User: The target is a coat protein from Riboviria.

Target sequence: MAQASNIVINDGANTPVSHTFTPIGKDDKGVFWWEQTTPNPANPLGAKRISYRQTRVMDNGSQLTSKSTCIYMLHVPTLETLGTNDAGIIPPPTLAYKEVARVQFDLPDRSVKQERKDTRVLLLNLLAVNDIVKTIDDLQPIYA

Starting minibinder: SPDEWKKRLAEIRRLFHEGDYEAYNKAIEEYARKYRGSWEASDELNELFFELEEEEFEREFNQ

Modelled complex:
């Protein structure tokens, strides 16, 4: 059983900013959460969050067709910048937009550990390939 | 059959919206057990999870 601990990762700024995500725990929907604690968000509703869930498909007599699914999602909210109203009262925060990254691994129960590791590492390296980076950062299409 | 698992997904969505998370979690377990050999049925459930998580995240701003 994996023990949940802080996740510490850098963003992609020119001077990378270290982010700490603190484990919140498992909710009543079976989803495990981490929440950004560093840098301290100006409003807690704007904190970045990581979710994890695993769904295991069990086969009582055979592992040939069953799989486990592991899903991580990163939620990066941006709140509306709302000034004080004419009475000097700050209105409640609202969500302007949110970026979401979802990583899903479908891992057949018949697979071996090295195969699952290779799948993870290949995905990690794929996201660093220059042409792939441009499709996300610059929203550039892929040409044949 | 896709009709059968779509009915189960609609029930899972209903239980989520009603806040009956005990029944929601049980319905998910039954779905996963029943369709253990179908990657298509698994993909449909995973898309539902994404939709529901996004709905709940945005609901926090409507309180």
């Amino acid at each position: 059983m994996a023990q949940a601990s802080n996740i510490v990762i850098n963003d992609g700024a020119n001077t990378p900013v270290s982010h700490t995500f603190t484990p919140i725990g498992k909710d009543d929907k079976g989803v495990f959460w981490w929440e950004q604690t560093t840098p301290n968000p100006a409003n807690p509703l704007g904190a970045k969050r990581i979710s994890y869930r695993q769904t295991r498909v069990m086969d009582n007599g055979s592992q040939l067709t069953s799989k486990s699914t592991c899903i991580y999602m990163l939620h990066v909210p941006t709140l509306e910048t709302l000034g004080t109203n004419d009475a000097g009262i700050i209105p409640p925060p609202t969500l302007a937009y949110k970026e979401v990254a979802r990583v899903q691994f479908d891992l057949p129960d018949r697979s071996v550990k090295q195969e699952r590791k290779d799948t993870r590492v290949l995905l990690l390296n794929l996201l660093a390939v220059n042409d792939i980076v441009k499709t996300i950062d610059d929203l550039q299409p892929i040409y044949a | 059959s896709p009709d059968e698992w779509k009915k189960r997904l609609a029930e899972i969505r209903r239980l989520f919206h009603e806040g009956d998370y005990e029944a929601y979690n049980k319905a998910i377990e039954e779905y996963a057990r029943k369709y253990r050999g179908s990657w298509e049925a698994s993909d449909e459930l995973n898309e539902l999870f994404f939709e529901l998580e996004e709905e709940e995240f945005e609901r926090e701003f409507n309180q």

Model: Every structure and binding effect here is a computed prediction, not a measurement.

User: The first step is A32->Q + E56->D. Binder A32, in helix 2, grazes target T55 and V57, while E56, in helix 3, forms a salt bridge with target K29. Is this an improvement or a regression?

Model: A predicted improvement, and it becomes the running best. Q32 rests against target T55, and the shorter D56 keeps the salt bridge. Glutamine's reach may help, but neither mutation is tested alone.

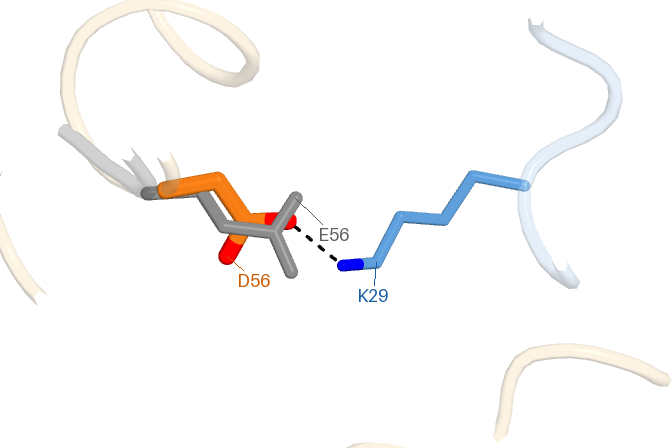
E56->D beside target K29, with the old side chain gray, the new one orange and target residues blue. The close-ups each come from a single predicted structure, whose polar contacts are dashed; some don't hold up in repeat predictions, and the text doesn't count them.

User: Binder Y24, in helix 2, lies against target K29. Does Y24->Q tighten or loosen the modelled complex?

Model: It loosens the modelled complex greatly, leaving no reliable placement. Glutamine probably cannot replace a flat ring against lysine's carbon chain.

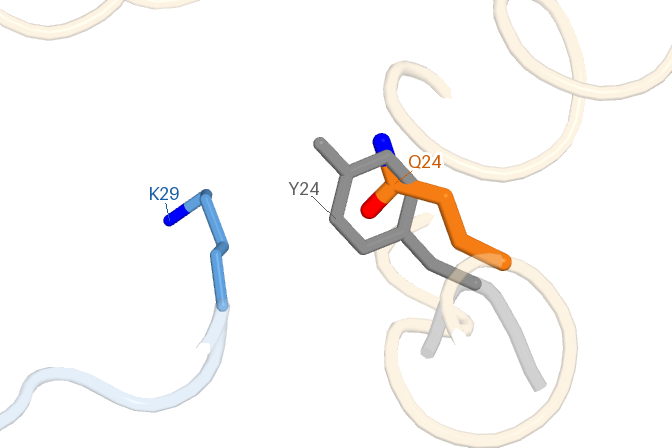
Y24->Q beside target K29.

User: Binder E53, in helix 3, touches target W33 and M73, hydrogen-bonds to S51 and H75, and pairs with R53. Rate E53->V.

Model: Harmful, the prediction suggests. Valine still touches target W33 and M73 but loses the hydrogen bonds and salt bridge, which likely explains the cost.

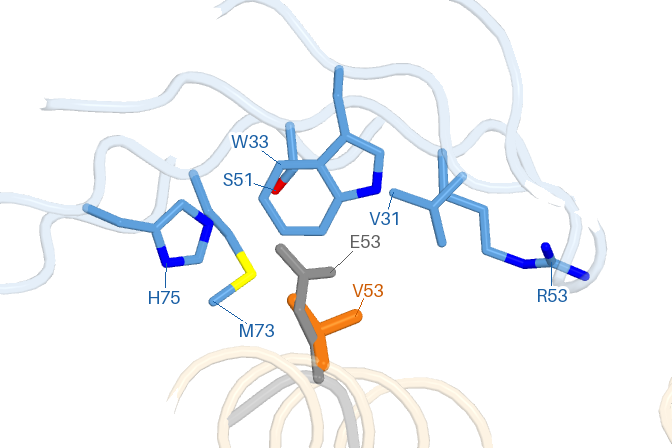
E53->V among target V31, W33, S51, R53, M73 and H75.

User: Binder N25 hydrogen-bonds to target D28's backbone. In helix 3, W39 contacts target T65, K67, D106 and P108, and F57 contacts target R49, H75, P77 and K98. Does N25->H + W39->R + F57->Y hold on as well as the running best?

Model: No, it is predicted to hold on far less well, with no dependable binding mode. Arginine may be repelled by target K67, though any of the three mutations could be responsible.

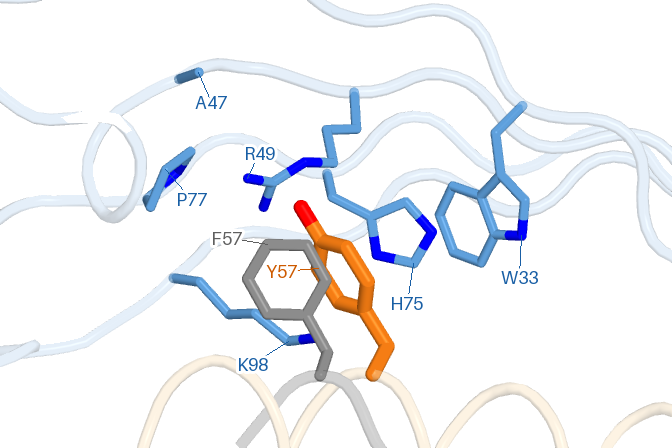
F57->Y among target W33, A47, R49, H75, P77 and K98.

User: True or false: F57->V, removing the ring from target R49, H75, P77 and K98, boosts affinity.

Model: False; predicted affinity goes down. Valine reaches only target W33 and H75, and seems too small to span the site.

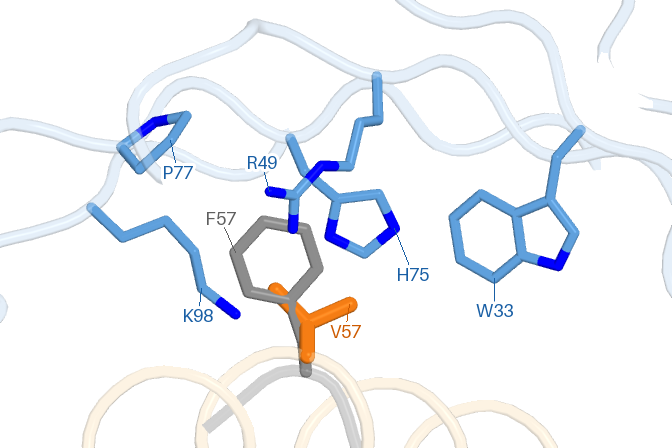
F57->V among target W33, R49, H75, P77 and K98.

User: Binder F61, near the end of helix 3, sits on target L45, L79, T94 and L95. Is F61->M an improvement or a regression?

Model: A large predicted regression, with the binder's position left uncertain. Methionine is hydrophobic too, so this leucine-rich patch may need a broad, rigid ring.

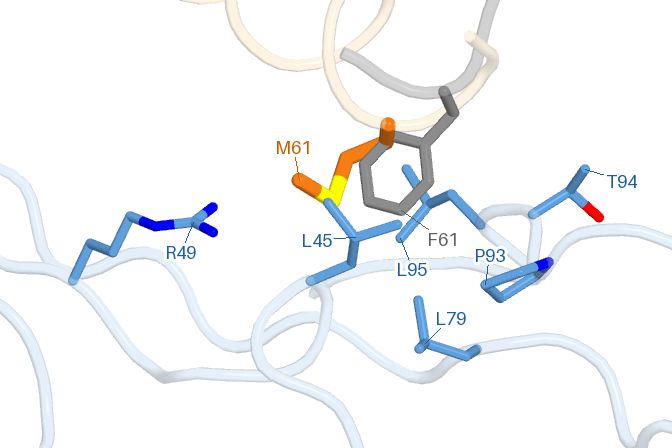
F61->M among target L45, R49, L79, P93, T94 and L95.

User: Binder loop residue R36 touches target V57 and pairs with D59. In helix 3, F50 lies on target M73 and R102, and E53 bonds to target S51, R53 and H75. Does R36->K + F50->M + E53->P tighten or loosen the complex?

Model: It loosens the computed complex sharply, and no clear arrangement emerges. Proline is the likeliest cause, since it removes those polar bonds and tends to break helices, but it is not isolated.

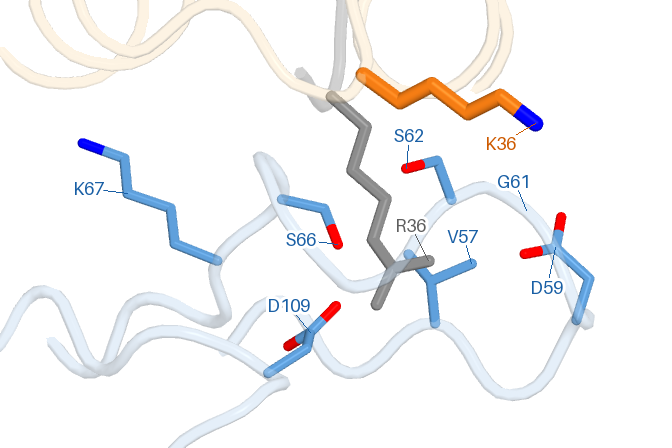
R36->K, laid onto the earlier design's pose, near target V57, D59 and K67.

User: Rate F57->Q, at the binder ring that meets target R49, H75, P77 and K98.

Model: Very harmful, most likely; the model cannot place the binder with confidence. A flexible polar amide presumably substitutes poorly for aromatic packing.

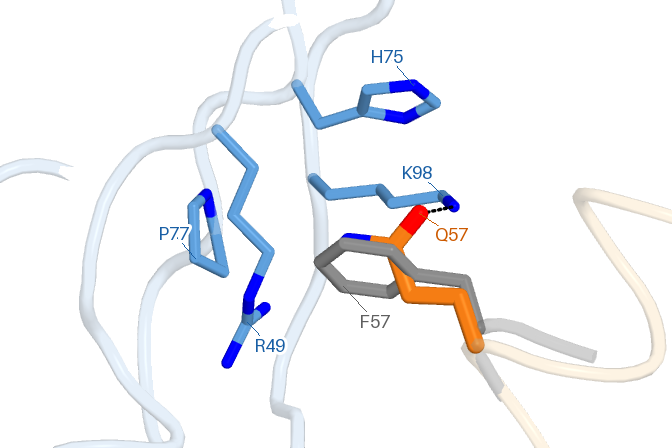
F57->Q among target R49, H75, P77 and K98.

User: Y24->F + F57->W changes that same ring and the one against target K29. Does it hold on as well?

Model: No, its predicted hold is much weaker, with no trustworthy pose. Both positions stay aromatic, so the missing hydroxyl, tryptophan's bulk or both may matter.

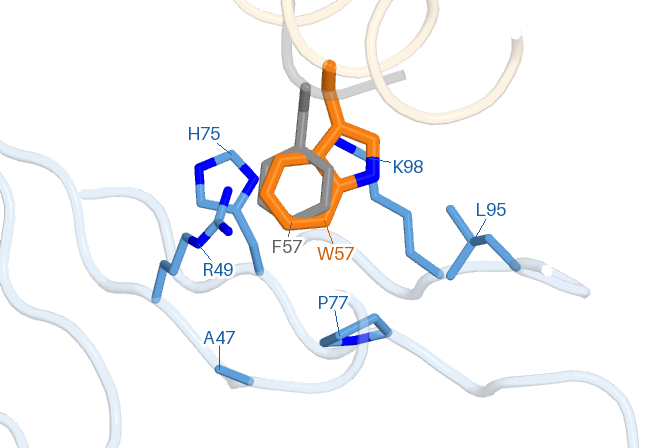
F57->W among target A47, R49, H75, P77, L95 and K98.

User: Binder Q32 touches target T55, N46 in helix 3 touches target I71 and Q104, and F61 covers the leucine patch. True or false: Q32->A + N46->D + F61->Y boosts affinity.

Model: False; predicted affinity stays about level, and the running best stands. D46 pairs with target K67 and hydrogen-bonds to Q104, but sits near negative D106. Y61 bonds to target L45's backbone, while A32 only brushes target T55 and V57. Gains and losses may cancel.

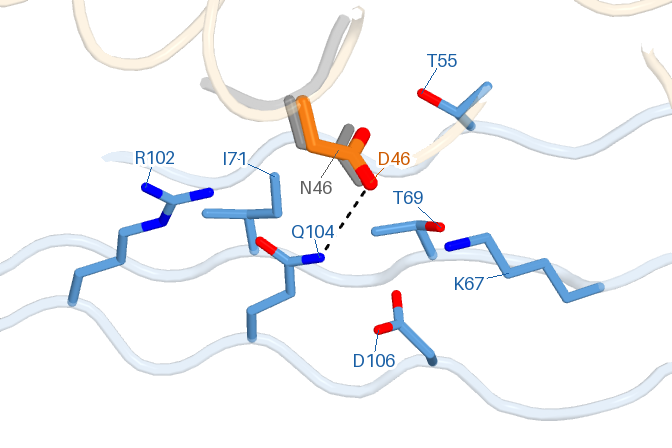
N46->D among target K67, T69, I71, Q104 and D106.

User: Binder F49, in helix 3, leans on target R53. Is F49->Y an improvement or a regression?

Model: A predicted regression. Tyrosine keeps that contact, but binder S42 loses its hydrogen bond to target K67, and Q32 leaves target T55. Accommodating the hydroxyl may shift the binder.

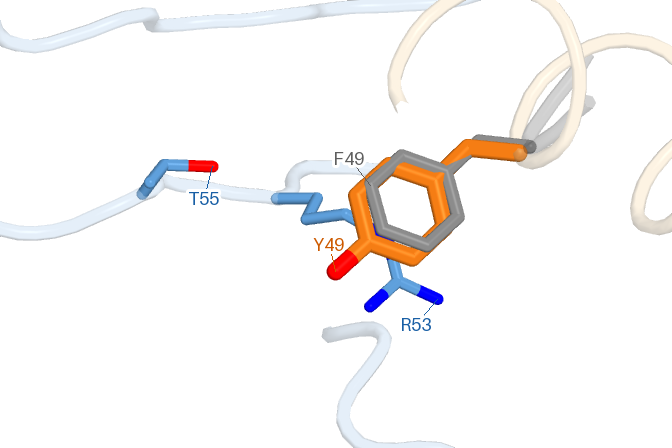
F49->Y beside target R53 and T55.

User: Binder Y21, in helix 2, touches target D28 and K29. D43, in helix 3, pairs with target K67 near D106. Does Y21->F + D43->P tighten or loosen the complex?

Model: It loosens the modelled complex severely, leaving no settled placement. Proline removes the charge and may distort helix 3, though the lost tyrosine hydroxyl could contribute.

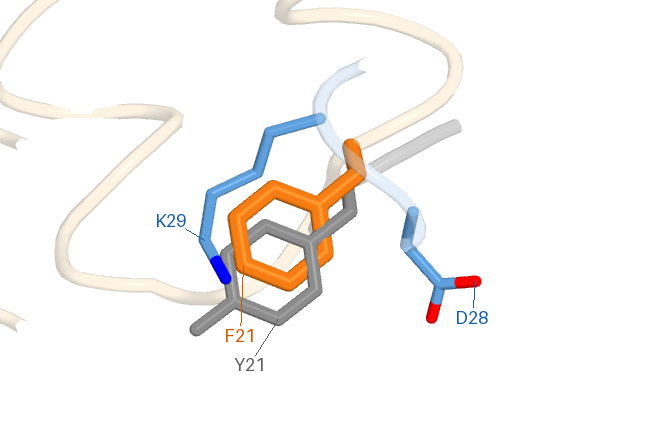
Y21->F beside target D28 and K29.

User: Binder F16, in helix 1, touches target K29, N25 bonds to target D28's backbone, and E47 pairs with target R102. Rate F16->H + N25->S + E47->D.

Model: Harmful, by prediction. The smaller side chains may fall short of their partners, but the structure is too uncertain to tell.

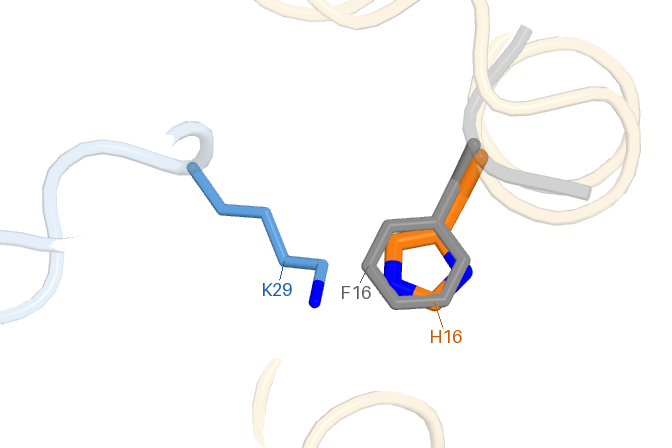
F16->H beside target K29.

User: Binder F49 rests on target R53, while E54, also in helix 3, hydrogen-bonds to target H75 and pairs with K98. Does F49->L + E54->D hold on as well?

Model: No, it is expected to hold on less well. L49 keeps target R53 and adds a backbone hydrogen bond; D54 keeps target K98 but loses H75. Aspartate's shorter reach may matter, though the contacts do not settle the cause.

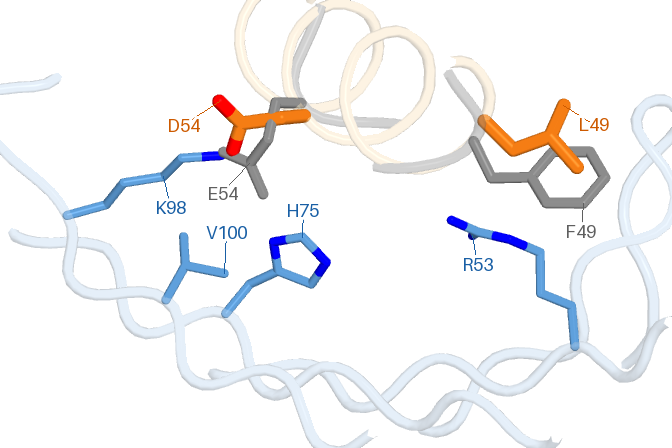
F49->L + E54->D among target R53, H75, K98 and V100.

User: Binder R33, in helix 2, has no steady contact with the target. True or false: R33->E boosts affinity.

Model: True, predicted affinity goes up, making this the running best. E33 only skims target M58, but the nearby binder loop changes its contacts: R36 hydrogen-bonds to target D59's backbone and touches N60, and G37 bonds backbone to backbone with target M58. Some packing is lost elsewhere, but the charge reversal may help indirectly by reseating this loop.

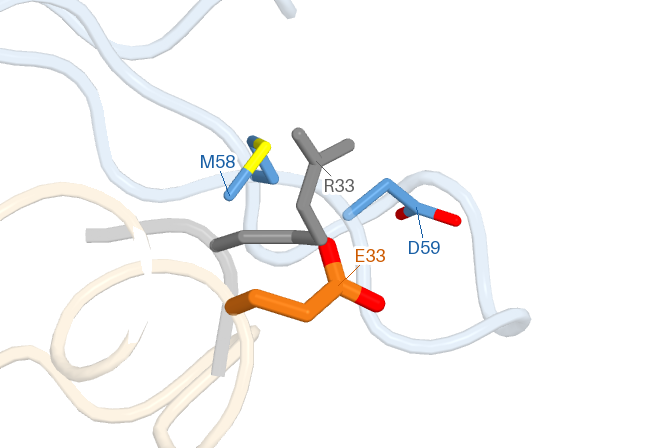
R33->E near target M58 and D59.

User: Binder F61 now touches target L45, L79 and L95. Is F61->Y alone an improvement or a regression?

Model: A predicted regression. Tyrosine keeps target L45 and L95 but loses L79. Its hydroxyl probably suits this greasy patch poorly, a cost the accompanying mutations may have offset earlier.

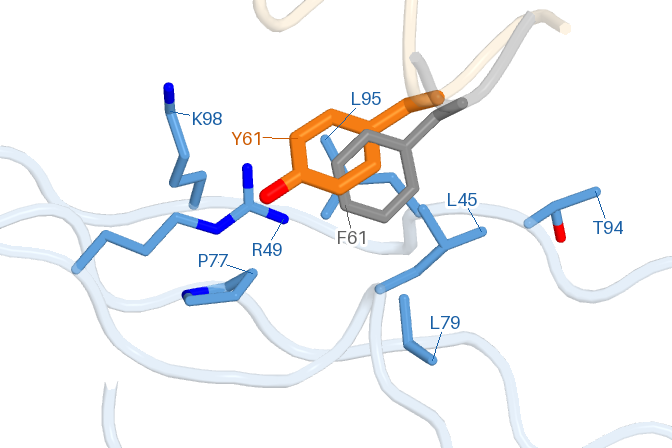
F61->Y among target L45, P77, L79, T94 and L95.

User: Binder F16 lies against target K29, and F57 against target R49, H75, P77 and K98. Does F16->R + F57->A tighten or loosen the complex?

Model: It loosens the computed complex drastically, with no convincing fit. Losing the F57 ring is already predicted to hurt, and arginine beside target K29 may add repulsion.

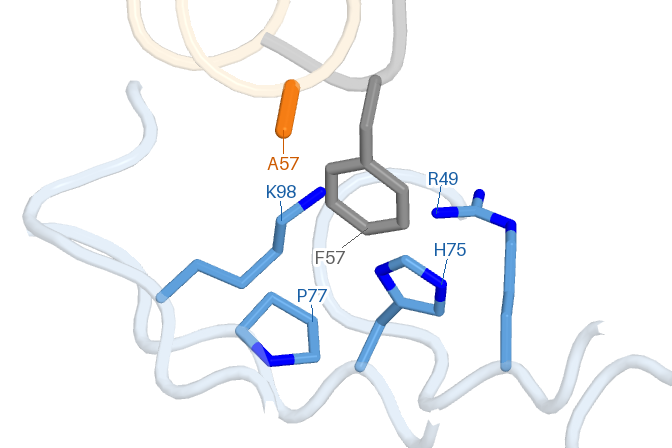
F57->A among target R49, H75, P77 and K98.

User: Binder R36 contacts target M58, D59 and N60, F49 contacts target R53 and T55, and F50 contacts target M73 and R102. Rate R36->P + F49->L + F50->M.

Model: Beneficial, according to the prediction, and it becomes the running best. P36 nestles against target M58 and N60, L49 keeps target R53, and M50 adds target I71 to its partners. Binder Q32 gains a hydrogen bond to target R56's backbone, while E54 loses its bond to target H75 and its salt bridge with K98. Proline may stiffen the loop, and methionine may mould to the target's strands. None earns the credit alone, and both F49->L and F50->M also appear in combinations that fare worse.

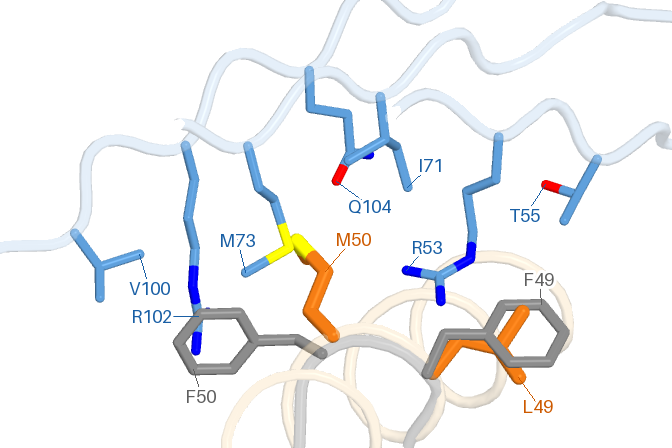
F49->L + F50->M among target R53, T55, I71, M73 and R102.

User: Binder Y21 touches target D28 and K29, and F57 still meets target R49, H75, P77 and K98. True or false: Y21->V + F57->S boosts affinity.

Model: False; predicted affinity drops. V21 keeps both partners. S57 touches target W33 and hydrogen-bonds with R49, H75 and K98, but loses P77. Those bonds apparently cannot replace the ring, although valine may share the blame.

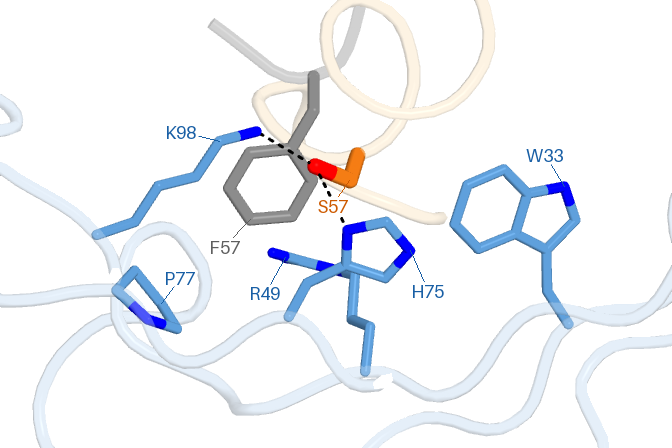
F57->S among target W33, R49, H75, P77 and K98.

User: Which design is best overall?

Model: The one carrying A32->Q + R33->E + R36->P + F49->L + F50->M + E56->D, predicted to bind far better than the start.

Its sequence: SPDEWKKRLAEIRRLFHEGDYEAYNKAIEEYQEKYPGSWEASDELNELLMELEEEDFEREFNQ

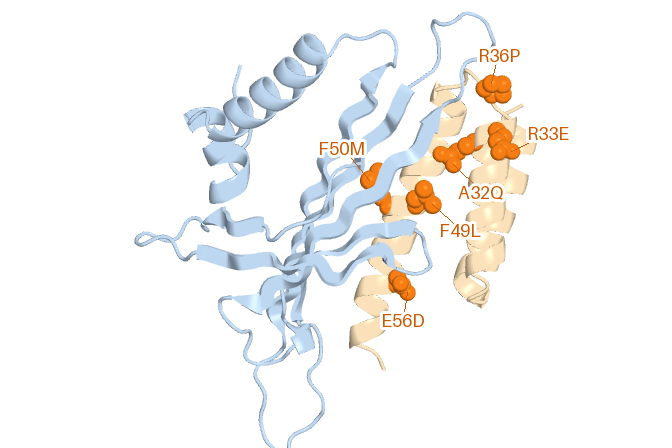
The whole final complex, target pale blue and binder pale orange, with side chains that differ from the start as orange spheres.

User: What does this target want from a binder?

Model: The predictions favor an interface carried by binder helix 3. Single mutations support phenylalanine at 57 against target R49, H75, P77 and K98, phenylalanine at 61 on the leucine patch, and glutamate at 53 for target S51, R53 and H75. In helix 2, they support tyrosine at 24 against target K29 and glutamate over arginine at 33.

With support only from combinations, they favor binder Q32 on target T55, P36 in the loop beside target M58, hydrophobic L49 and M50 over the strands, and acidic D56 facing target K29.

They disfavor small or polar side chains at binder position 57, methionine or tyrosine at 61, tyrosine at 49, valine at 53 and glutamine at 24. Proline appears acceptable in the loop but is probably best kept out of helix 3.